Client: How does a small binder grip a site where exposed hydrophobic loops lie beside strands carrying both positive and negative charges?

Consultant: It has to cover the greasy side chains while finding partners for the charges and backbone groups it takes away from water. All structures and binding outcomes discussed here are computed, not measured.

Client: The target is a DUF2147 domain-containing protein from Burkholderiales: MRNLLLILLLAAGAARADADPRGLWLTASGNLEVRVAPCGAALCGKVARVIANQSMSRPGEAMAADAQPAQEGMDVLSDFLPSERETQPDGRSAVTEWRGRIFNRENGKTYDCLMSLGPTGELKLRAYVGLPLFGRTQTWQRVPGASQ

The starting design is a 64-residue minibinder: MKLTLEELKRMYAEDPDYPDDLSEVIRFFRKNKGMSEERQQKLLERAHALYLRFKASKRKDFFA

Predicted structure:
Amino acid sequence: MRNLLLILLLAAGAARADADPRGLWLTASGNLEVRVAPCGAALCGKVARVIANQSMSRPGEAMAADAQPAQEGMDVLSDFLPSERETQPDGRSAVTEWRGRIFNRENGKTYDCLMSLGPTGELKLRAYVGLPLFGRTQTWQRVPGASQ
Amino acid sequence: MKLTLEELKRMYAEDPDYPDDLSEVIRFFRKNKGMSEERQQKLLERAHALYLRFKASKRKDFFA
């Protein structure tokens, strides 16, 4: 008696998701939700919702009086283009880092910035001057898109 | 003064305001290992000077 056990194997390599920074993100300060989406060949981030207006450099304090007010549609992330690729376990090349610009509305300055996904799916943003080693990293948390 | 991996590590240990991610120091030397040591130093010195001016400003902050 032959038992033909037809195991429907899902392609394990196809189940591994590449890094995808697109979507809705809560900023490190908790002030804003920012939507990351295509803008031409690049990725950009625009304010989707204003939640609060606390200082980003001095947690718990009021936003600087001369800060640019946040509003829906304001540019925060701009011109993020692929800057690193890695060969995945299945042999494909996938983008693992983007390089672009980040706007700090509290001080009115724009910085060079690296963007990547962290191990738990957080958005890692490293703003810097000159070279990335002269910079600091902040993390944004993904806002769930839907209830179950 | 030479900005080597060892000197940058020392700066990390001694200055709490210095860059917070040693992996980016290692990355610089990895990505530029084909560049002459002299050119590496010119890049580092220029970038370090920009960073020092940023640290000296009253409105130093990267965060959005």

How do they meet?

Consultant: In the model, binder helices 2 and 3 flank the target's hydrophobic loop around Leu131, Leu133 and Phe134. Helix 2 also pairs with target Arg126, Glu84 and Glu97, while the binder's tail runs past target Asn104 and Tyr111. Mutations are always in the binder, and each variant is compared with the reference, the best design up to that point.

Client: What does Ser57→Asp/Ala64→Val do in the tail?

Consultant: Predicted binding is improved, making this the reference. Ala64 touches only target Ile102. In a shifted pose, valine also reaches Trp140, and its backbone hydrogen-bonds to target Ser29 and Gln138. Binder position 57 has no lasting contact either way, so better hydrophobic filling at 64 is the likelier cause, though neither mutation is tested alone.

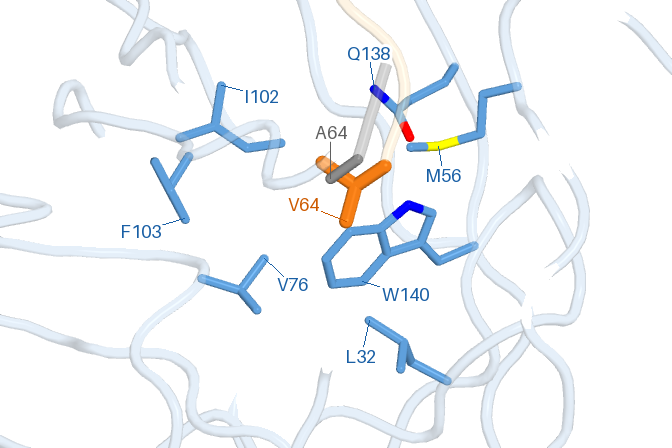
Ala64→Val near target Ile102, Gln138 and Trp140, with the old side chain gray, the new one orange and target residues blue. Here and below, any dashes link polar atoms that lie close in one sampled model; the discussion ignores those that don't recur across predictions.

Client: And Asp20→Asn/Phe62→Gln/Phe63→Met?

Consultant: The calculation strongly disfavors it. Phe62 lies against target Tyr111, Ala127 and their neighbors; polar glutamine leaves that patch for Met56, and Met63 moves in. Binder Val64 loses its backbone hydrogen bonds, while position 20 still touches target Thr137. The rearranged tail looks responsible, but the mutations cannot be separated.

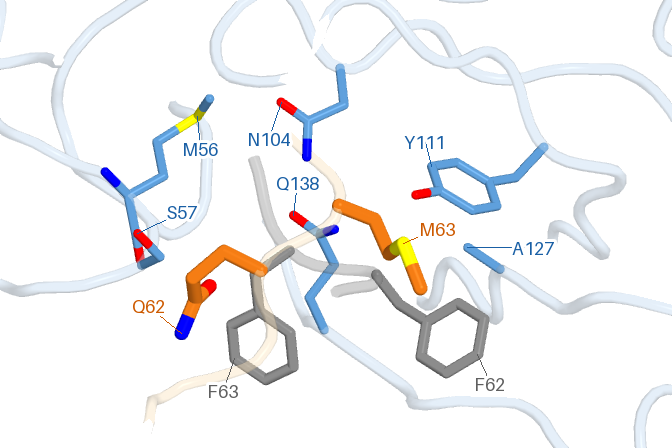
Phe62→Gln/Phe63→Met near target Met56, Tyr111 and Ala127, with the old binder laid onto the new pose.

Client: What about Phe28→Tyr/Phe54→Trp, in helices 2 and 3?

Consultant: Predicted affinity is much lower. Phe28 covers target Leu131, Pro132 and Leu133, whereas tyrosine keeps only Leu133. Trp54 adds target Gly135 to the existing Arg136 contact, but binder Phe62 loses Gly135. A hydroxyl may suit the greasy loop poorly, and tryptophan may crowd the tail.

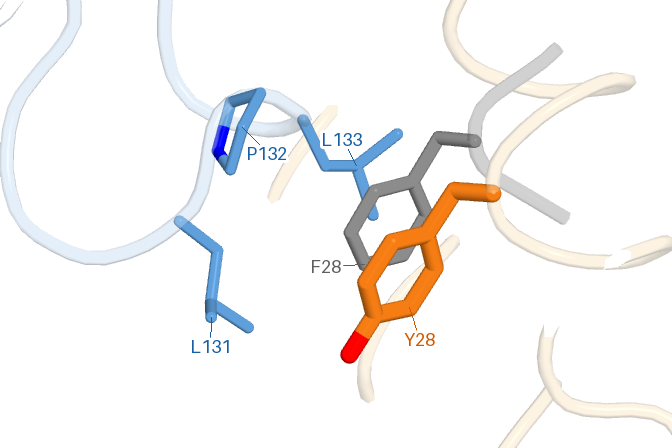
Phe28→Tyr beside target Leu131, Pro132 and Leu133.

Client: How does Leu43→Ile/Arg46→Lys fare in helix 3?

Consultant: It is predicted to impair binding. Both positions still touch target Phe134, and Ile43 adds Leu131, although binder Asp21 no longer rests against target Arg136. These contacts offer little explanation. Isoleucine branches close to the backbone, which helices generally accommodate less well than leucine.

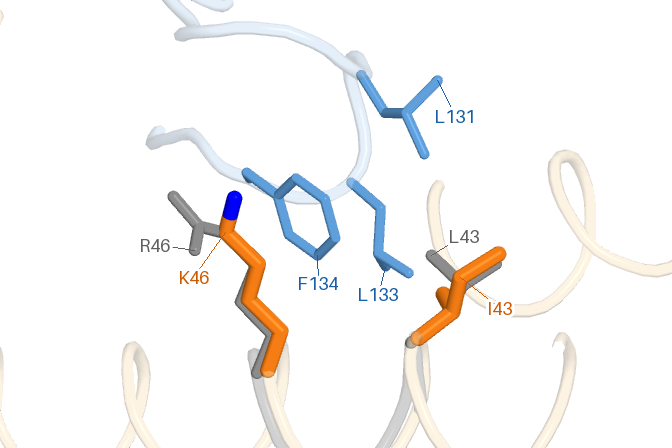
Leu43→Ile/Arg46→Lys near target Leu131, Leu133 and Phe134.

Client: Suppose the variant is Leu43→Phe/Ala47→Ile/Phe63→Tyr?

Consultant: That is predicted to be severely damaging. In the reference, Leu43 meets target Phe134, Ala47 meets Leu133, and Phe63 meets Ala28, Arg136 and Gln138. The variant cannot be placed reliably, so its contacts are unknown. Every replacement is larger, making crowding plausible.

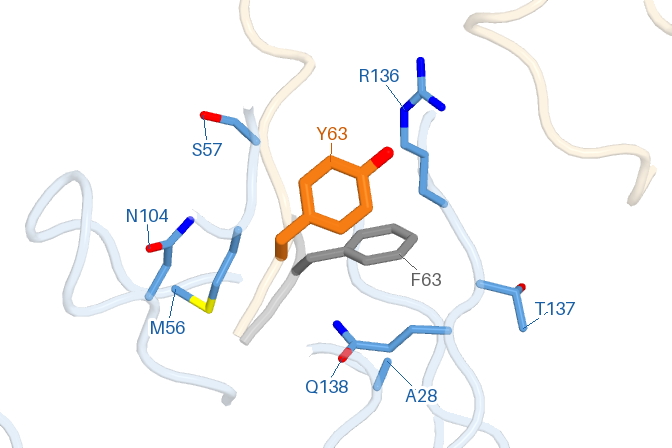
Phe63→Tyr near target Ala28, Arg136 and Gln138.

Client: And Leu43→Val/Ala47→Tyr?

Consultant: Predicted binding is greatly reduced. Valine gives up target Phe134 and only grazes Leu133, which Tyr47 touches as alanine does. Binder Asp20 gains a salt bridge to target Arg136, but Asp21 loses its bridge to Arg126. The big ring may fit badly where a methyl group suffices, though the shorter valine could also contribute.

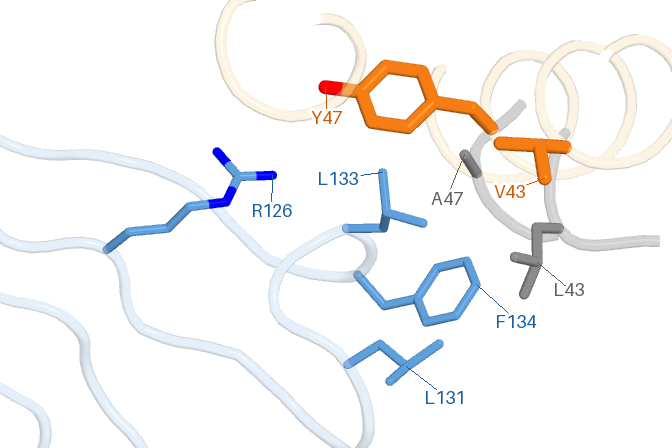
Leu43→Val/Ala47→Tyr near target Leu131, Leu133 and Phe134.

Client: What happens with Arg46→Lys/Arg59→Lys?

Consultant: Predicted binding is essentially unchanged, and the reference stays. Lys46 still lies against target Phe134 and Lys59 against target Ser57, each preserving a long, positive side chain. This points to Ile43 as the likelier problem in the earlier pairing with Lys46.

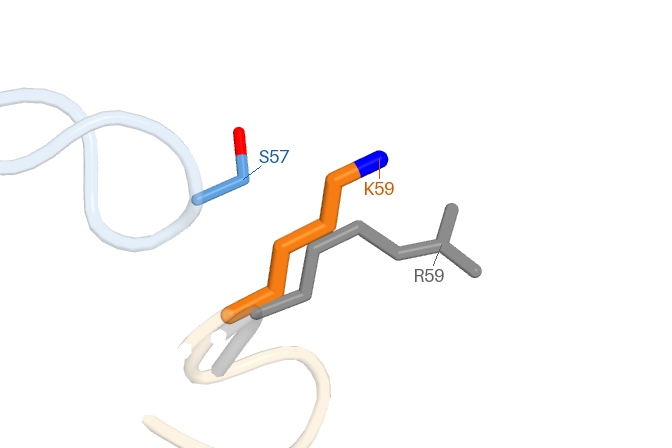
Arg59→Lys beside target Ser57.

Client: What about Phe62→Tyr alone?

Consultant: It is predicted to be tolerated, without displacing the reference. Phenylalanine contacts target Tyr111, Ala127 through Val129, Gly135 and Arg136; tyrosine retains just Tyr111. Binder Asp20 gains a hydrogen bond to target Thr139, but the contacts do not really explain why so much lost packing costs so little.

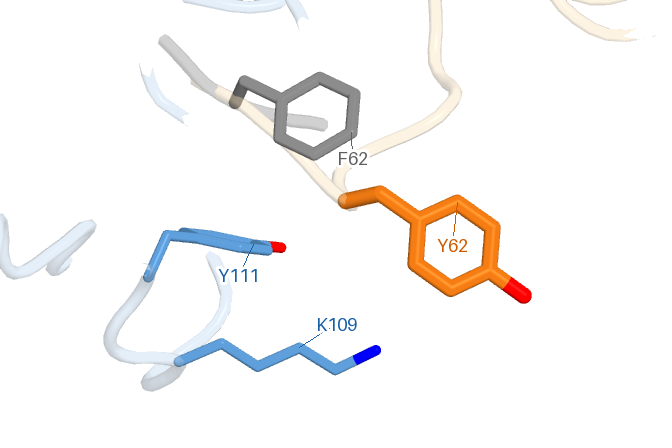
Phe62→Tyr near target Lys109 and Tyr111, with the old binder laid onto the new pose.

Client: How about Asp21→Asn/Asp61→Met?

Consultant: Predicted affinity is far lower. Asp21, in helix 2, forms salt bridges with target Arg126 and Arg136; neutral asparagine manages only a hydrogen bond to Arg126. In the tail, the backbone at 61 keeps its bond to target Asn104 but loses Asn107 and Tyr111. Either the missing charge or the loosened tail could account for this.

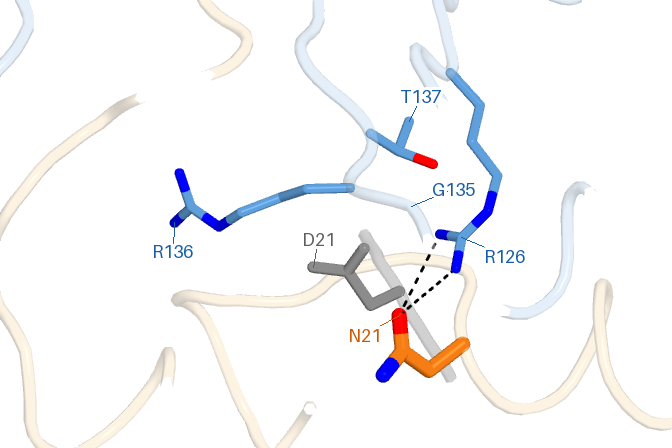
Asp21→Asn near target Arg126, Arg136 and Thr137.

Client: And Phe63→Leu?

Consultant: The calculation favors it, and it becomes the reference. Leucine trades target Ala28 and Arg136 for Met56, keeping Gln138 and the backbone bond to Asn104. The binder resettles, with its Asp20 replacing Asp21 as the partner of target Arg126. A smaller hydrophobic side chain may let the tail seat more comfortably.

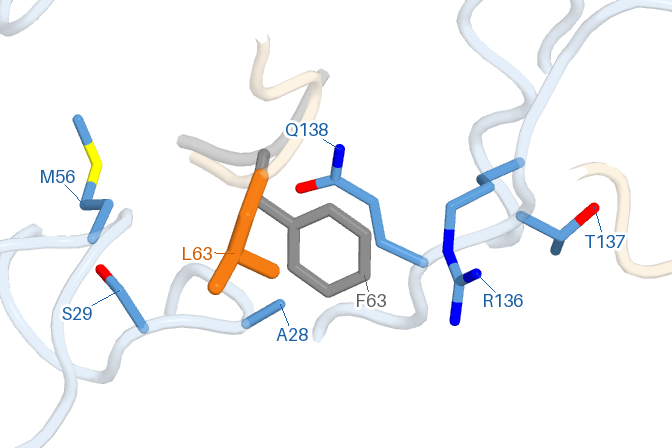
Phe63→Leu near target Ala28, Met56 and Gln138.

Client: What does Phe28→Tyr do by itself?

Consultant: It is predicted to impair binding sharply. Either ring touches target Leu131 and Leu133, but the binder moves, and its Asp20 hands target Arg126 back to Asp21. The only chemical addition is a hydroxyl, so I infer that this hydrophobic spot accommodates it poorly, consistent with the earlier Tyr28 variant.

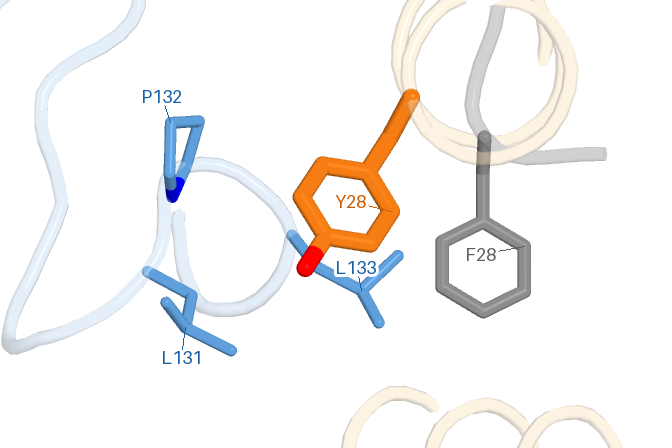
Phe28→Tyr beside target Leu131, Pro132 and Leu133, with the old binder laid onto the new pose.

Client: What about Pro16→Gly, in the loop before helix 2?

Consultant: Predicted binding is reduced. Proline only brushes target Arg136, and glycine makes no persistent contact. As the binder repositions, its Tyr18 leaves target Phe134 and its Asp20 switches from Arg126 to Lys124. Proline's rigidity may help organize this loop in a way that flexible glycine cannot.

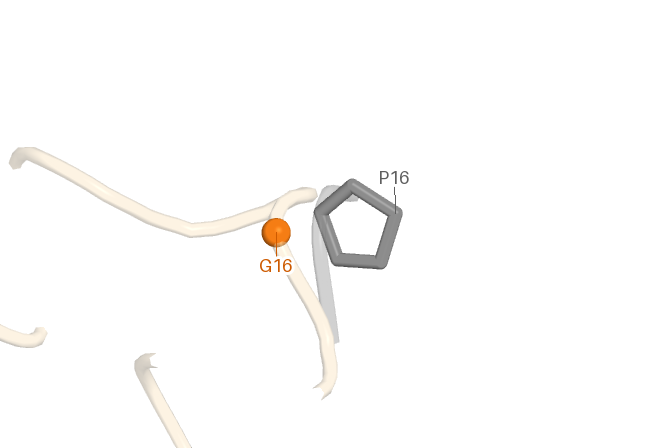
Pro16→Gly, with the old binder laid onto the new pose and no target residue close enough to draw.

Client: And His48→Phe/Arg59→Asp?

Consultant: This pair is heavily disfavored by the calculation. Position 48, in helix 3, touches target Phe134 before and after. In this reference, Arg59 forms a salt bridge with target Asp66 and a hydrogen bond to the Glu106 backbone. Aspartate loses both and brings negative charge toward an acidic area, making it the stronger suspect.

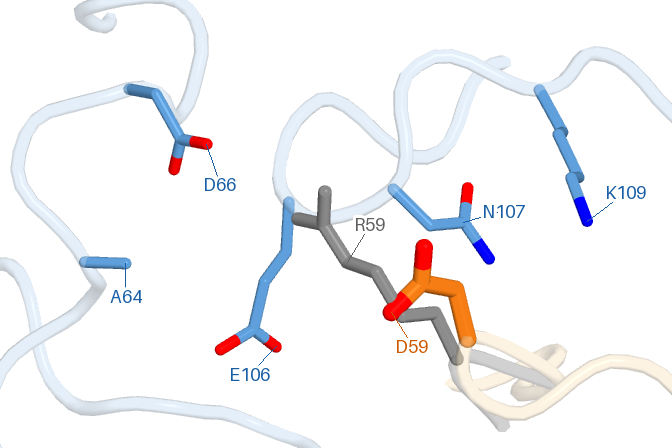
Arg59→Asp near target Asp66, Glu106 and Asn107.

Client: How does Glu24→Gln/Phe62→Leu compare?

Consultant: Predicted affinity is much lower. Gln24, in helix 2, keeps target Arg126 but releases Pro132 and Leu133. Leu62 holds Tyr111, Ala127 and Gly135, losing the ring's other contacts. New helix 3 contacts in the altered pose evidently do not compensate. Since Tyr62 is tolerated with less packing, the loss of aromatic character or of Glu24's charge may matter more than coverage.

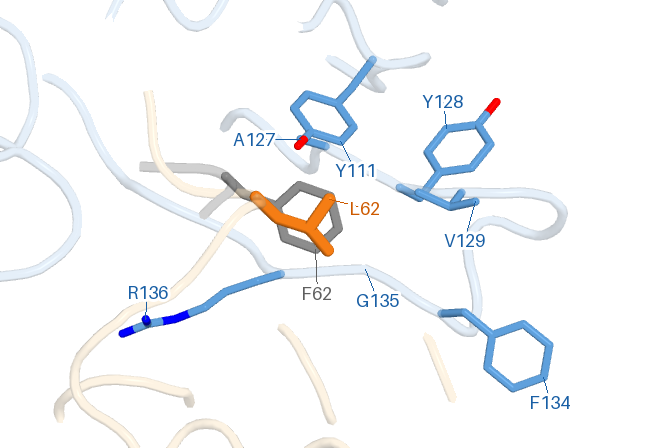
Phe62→Leu near target Tyr111, Ala127 and Gly135.

Client: What about Arg59→Asp/Asp61→Ser?

Consultant: It is predicted to be very damaging, and no trustworthy binding arrangement emerges. Serine would remove Asp61's negative charge near target Glu106, but Asp61 also hydrogen-bonds to the target Ser57 backbone. Asp59 again forfeits the charge pairing with target Asp66, so that mutation stays under suspicion.

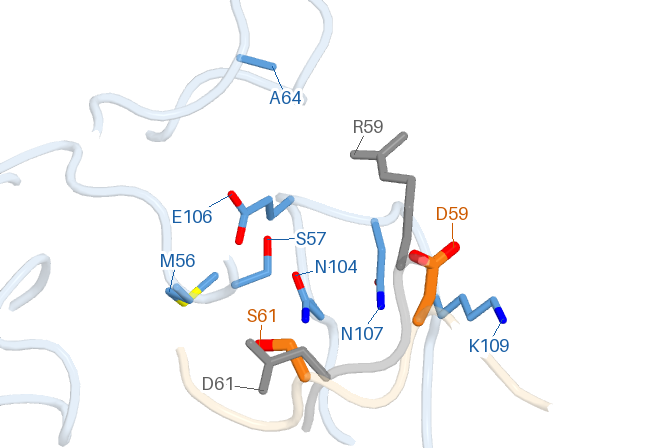
Arg59→Asp/Asp61→Ser near target Ser57, Glu106 and Asn107.

Client: And Leu43→Ile on its own?

Consultant: Predicted binding is greatly reduced. Leucine now only skims target Leu131, while isoleucine presses against Leu131 and Phe134. The binder moves, costing Tyr18 its contact with target Phe134 and Asp20 its bridge to Arg126. Extra contact need not mean a better fit: the branched shape may disturb how helix 3 sits.

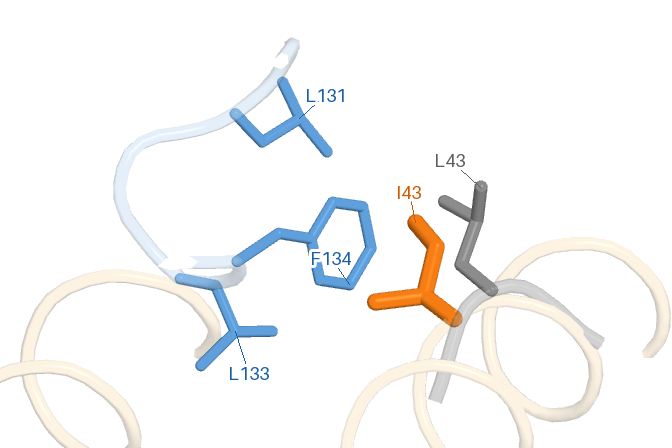
Leu43→Ile near target Leu131, Leu133 and Phe134, with the old binder laid onto the new pose.

Client: What comes of Tyr18→Asp/Glu37→Asp/His48→Phe?

Consultant: It is predicted to be advantageous and becomes the reference. Loop residue 18 leaves target Phe134 to form a salt bridge with Arg126 and a hydrogen bond to the Thr137 backbone, while binder Asp20 moves to target Lys124. Phe48 keeps its contact with target Phe134, and position 37 stays off the interface. Better charge matching and a greasier ring may both help, but neither is isolated. The result also supports blaming Asp59 in the earlier Phe48 variant.

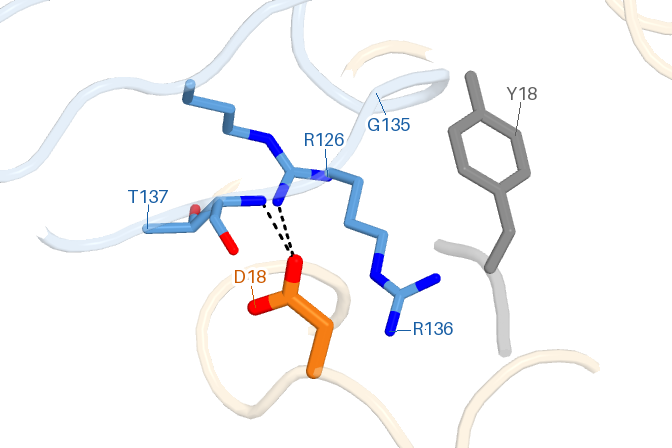
Tyr18→Asp near target Arg126, Arg136 and Thr137.

Client: And Asp21→Thr?

Consultant: The calculation strongly disfavors it. In this reference Asp21 joins Asp18 in pairing with target Arg126; with threonine, the model finds no dependable placement. As with asparagine here, the negative charge is gone, suggesting that this salt bridge matters.

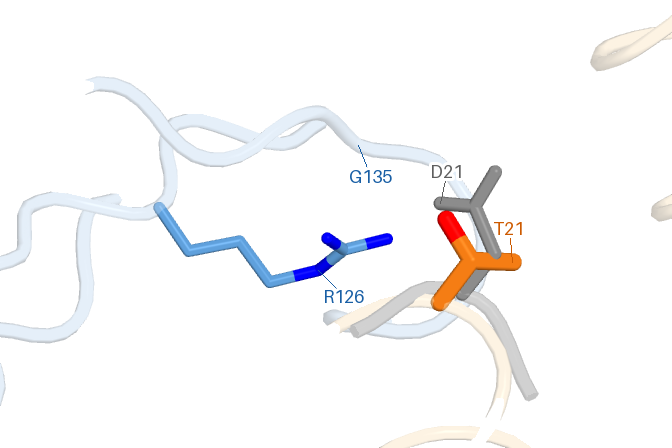
Asp21→Thr near target Arg126 and Gly135.

Client: Which design comes out best overall?

Consultant: The one carrying Tyr18→Asp/Glu37→Asp/His48→Phe/Ser57→Asp/Phe63→Leu/Ala64→Val. Its predicted binding is greatly improved over the start, and its interface is modelled with confidence: MKLTLEELKRMYAEDPDDPDDLSEVIRFFRKNKGMSDERQQKLLERAFALYLRFKADKRKDFLV

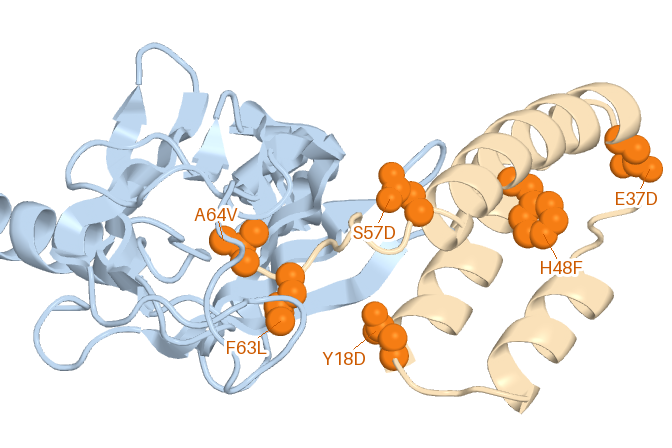
The final complex, with the target pale blue, the binder pale orange and side chains that differ from the start as orange spheres.

Client: So what does this target want from a binder?

Consultant: The predictions favor hydrophobic cover for target Leu131, Leu133 and Phe134, supplied by binder Phe28, Ala47, Phe48 and Tyr51, with leucine retained at 43. They favor aspartates at binder 18, 20 and 21 facing target Arg126 and Lys124. Binder Arg27 and Lys31 pair with target Glu84, though neither is varied.

In the tail, they favor a positive residue at 59 near target Asp66, an aromatic ring at 62 against Tyr111, leucine at 63, and valine at 64 against Ile102 and Trp140, with backbone hydrogen bonds holding the chain in place.

They disfavor tyrosine at binder 28, isoleucine at 43, glycine at 16 and removing the charge at 21. Bulk at 47, aspartate at 59 and replacing Asp61 also look risky, although that evidence comes only from combined mutations.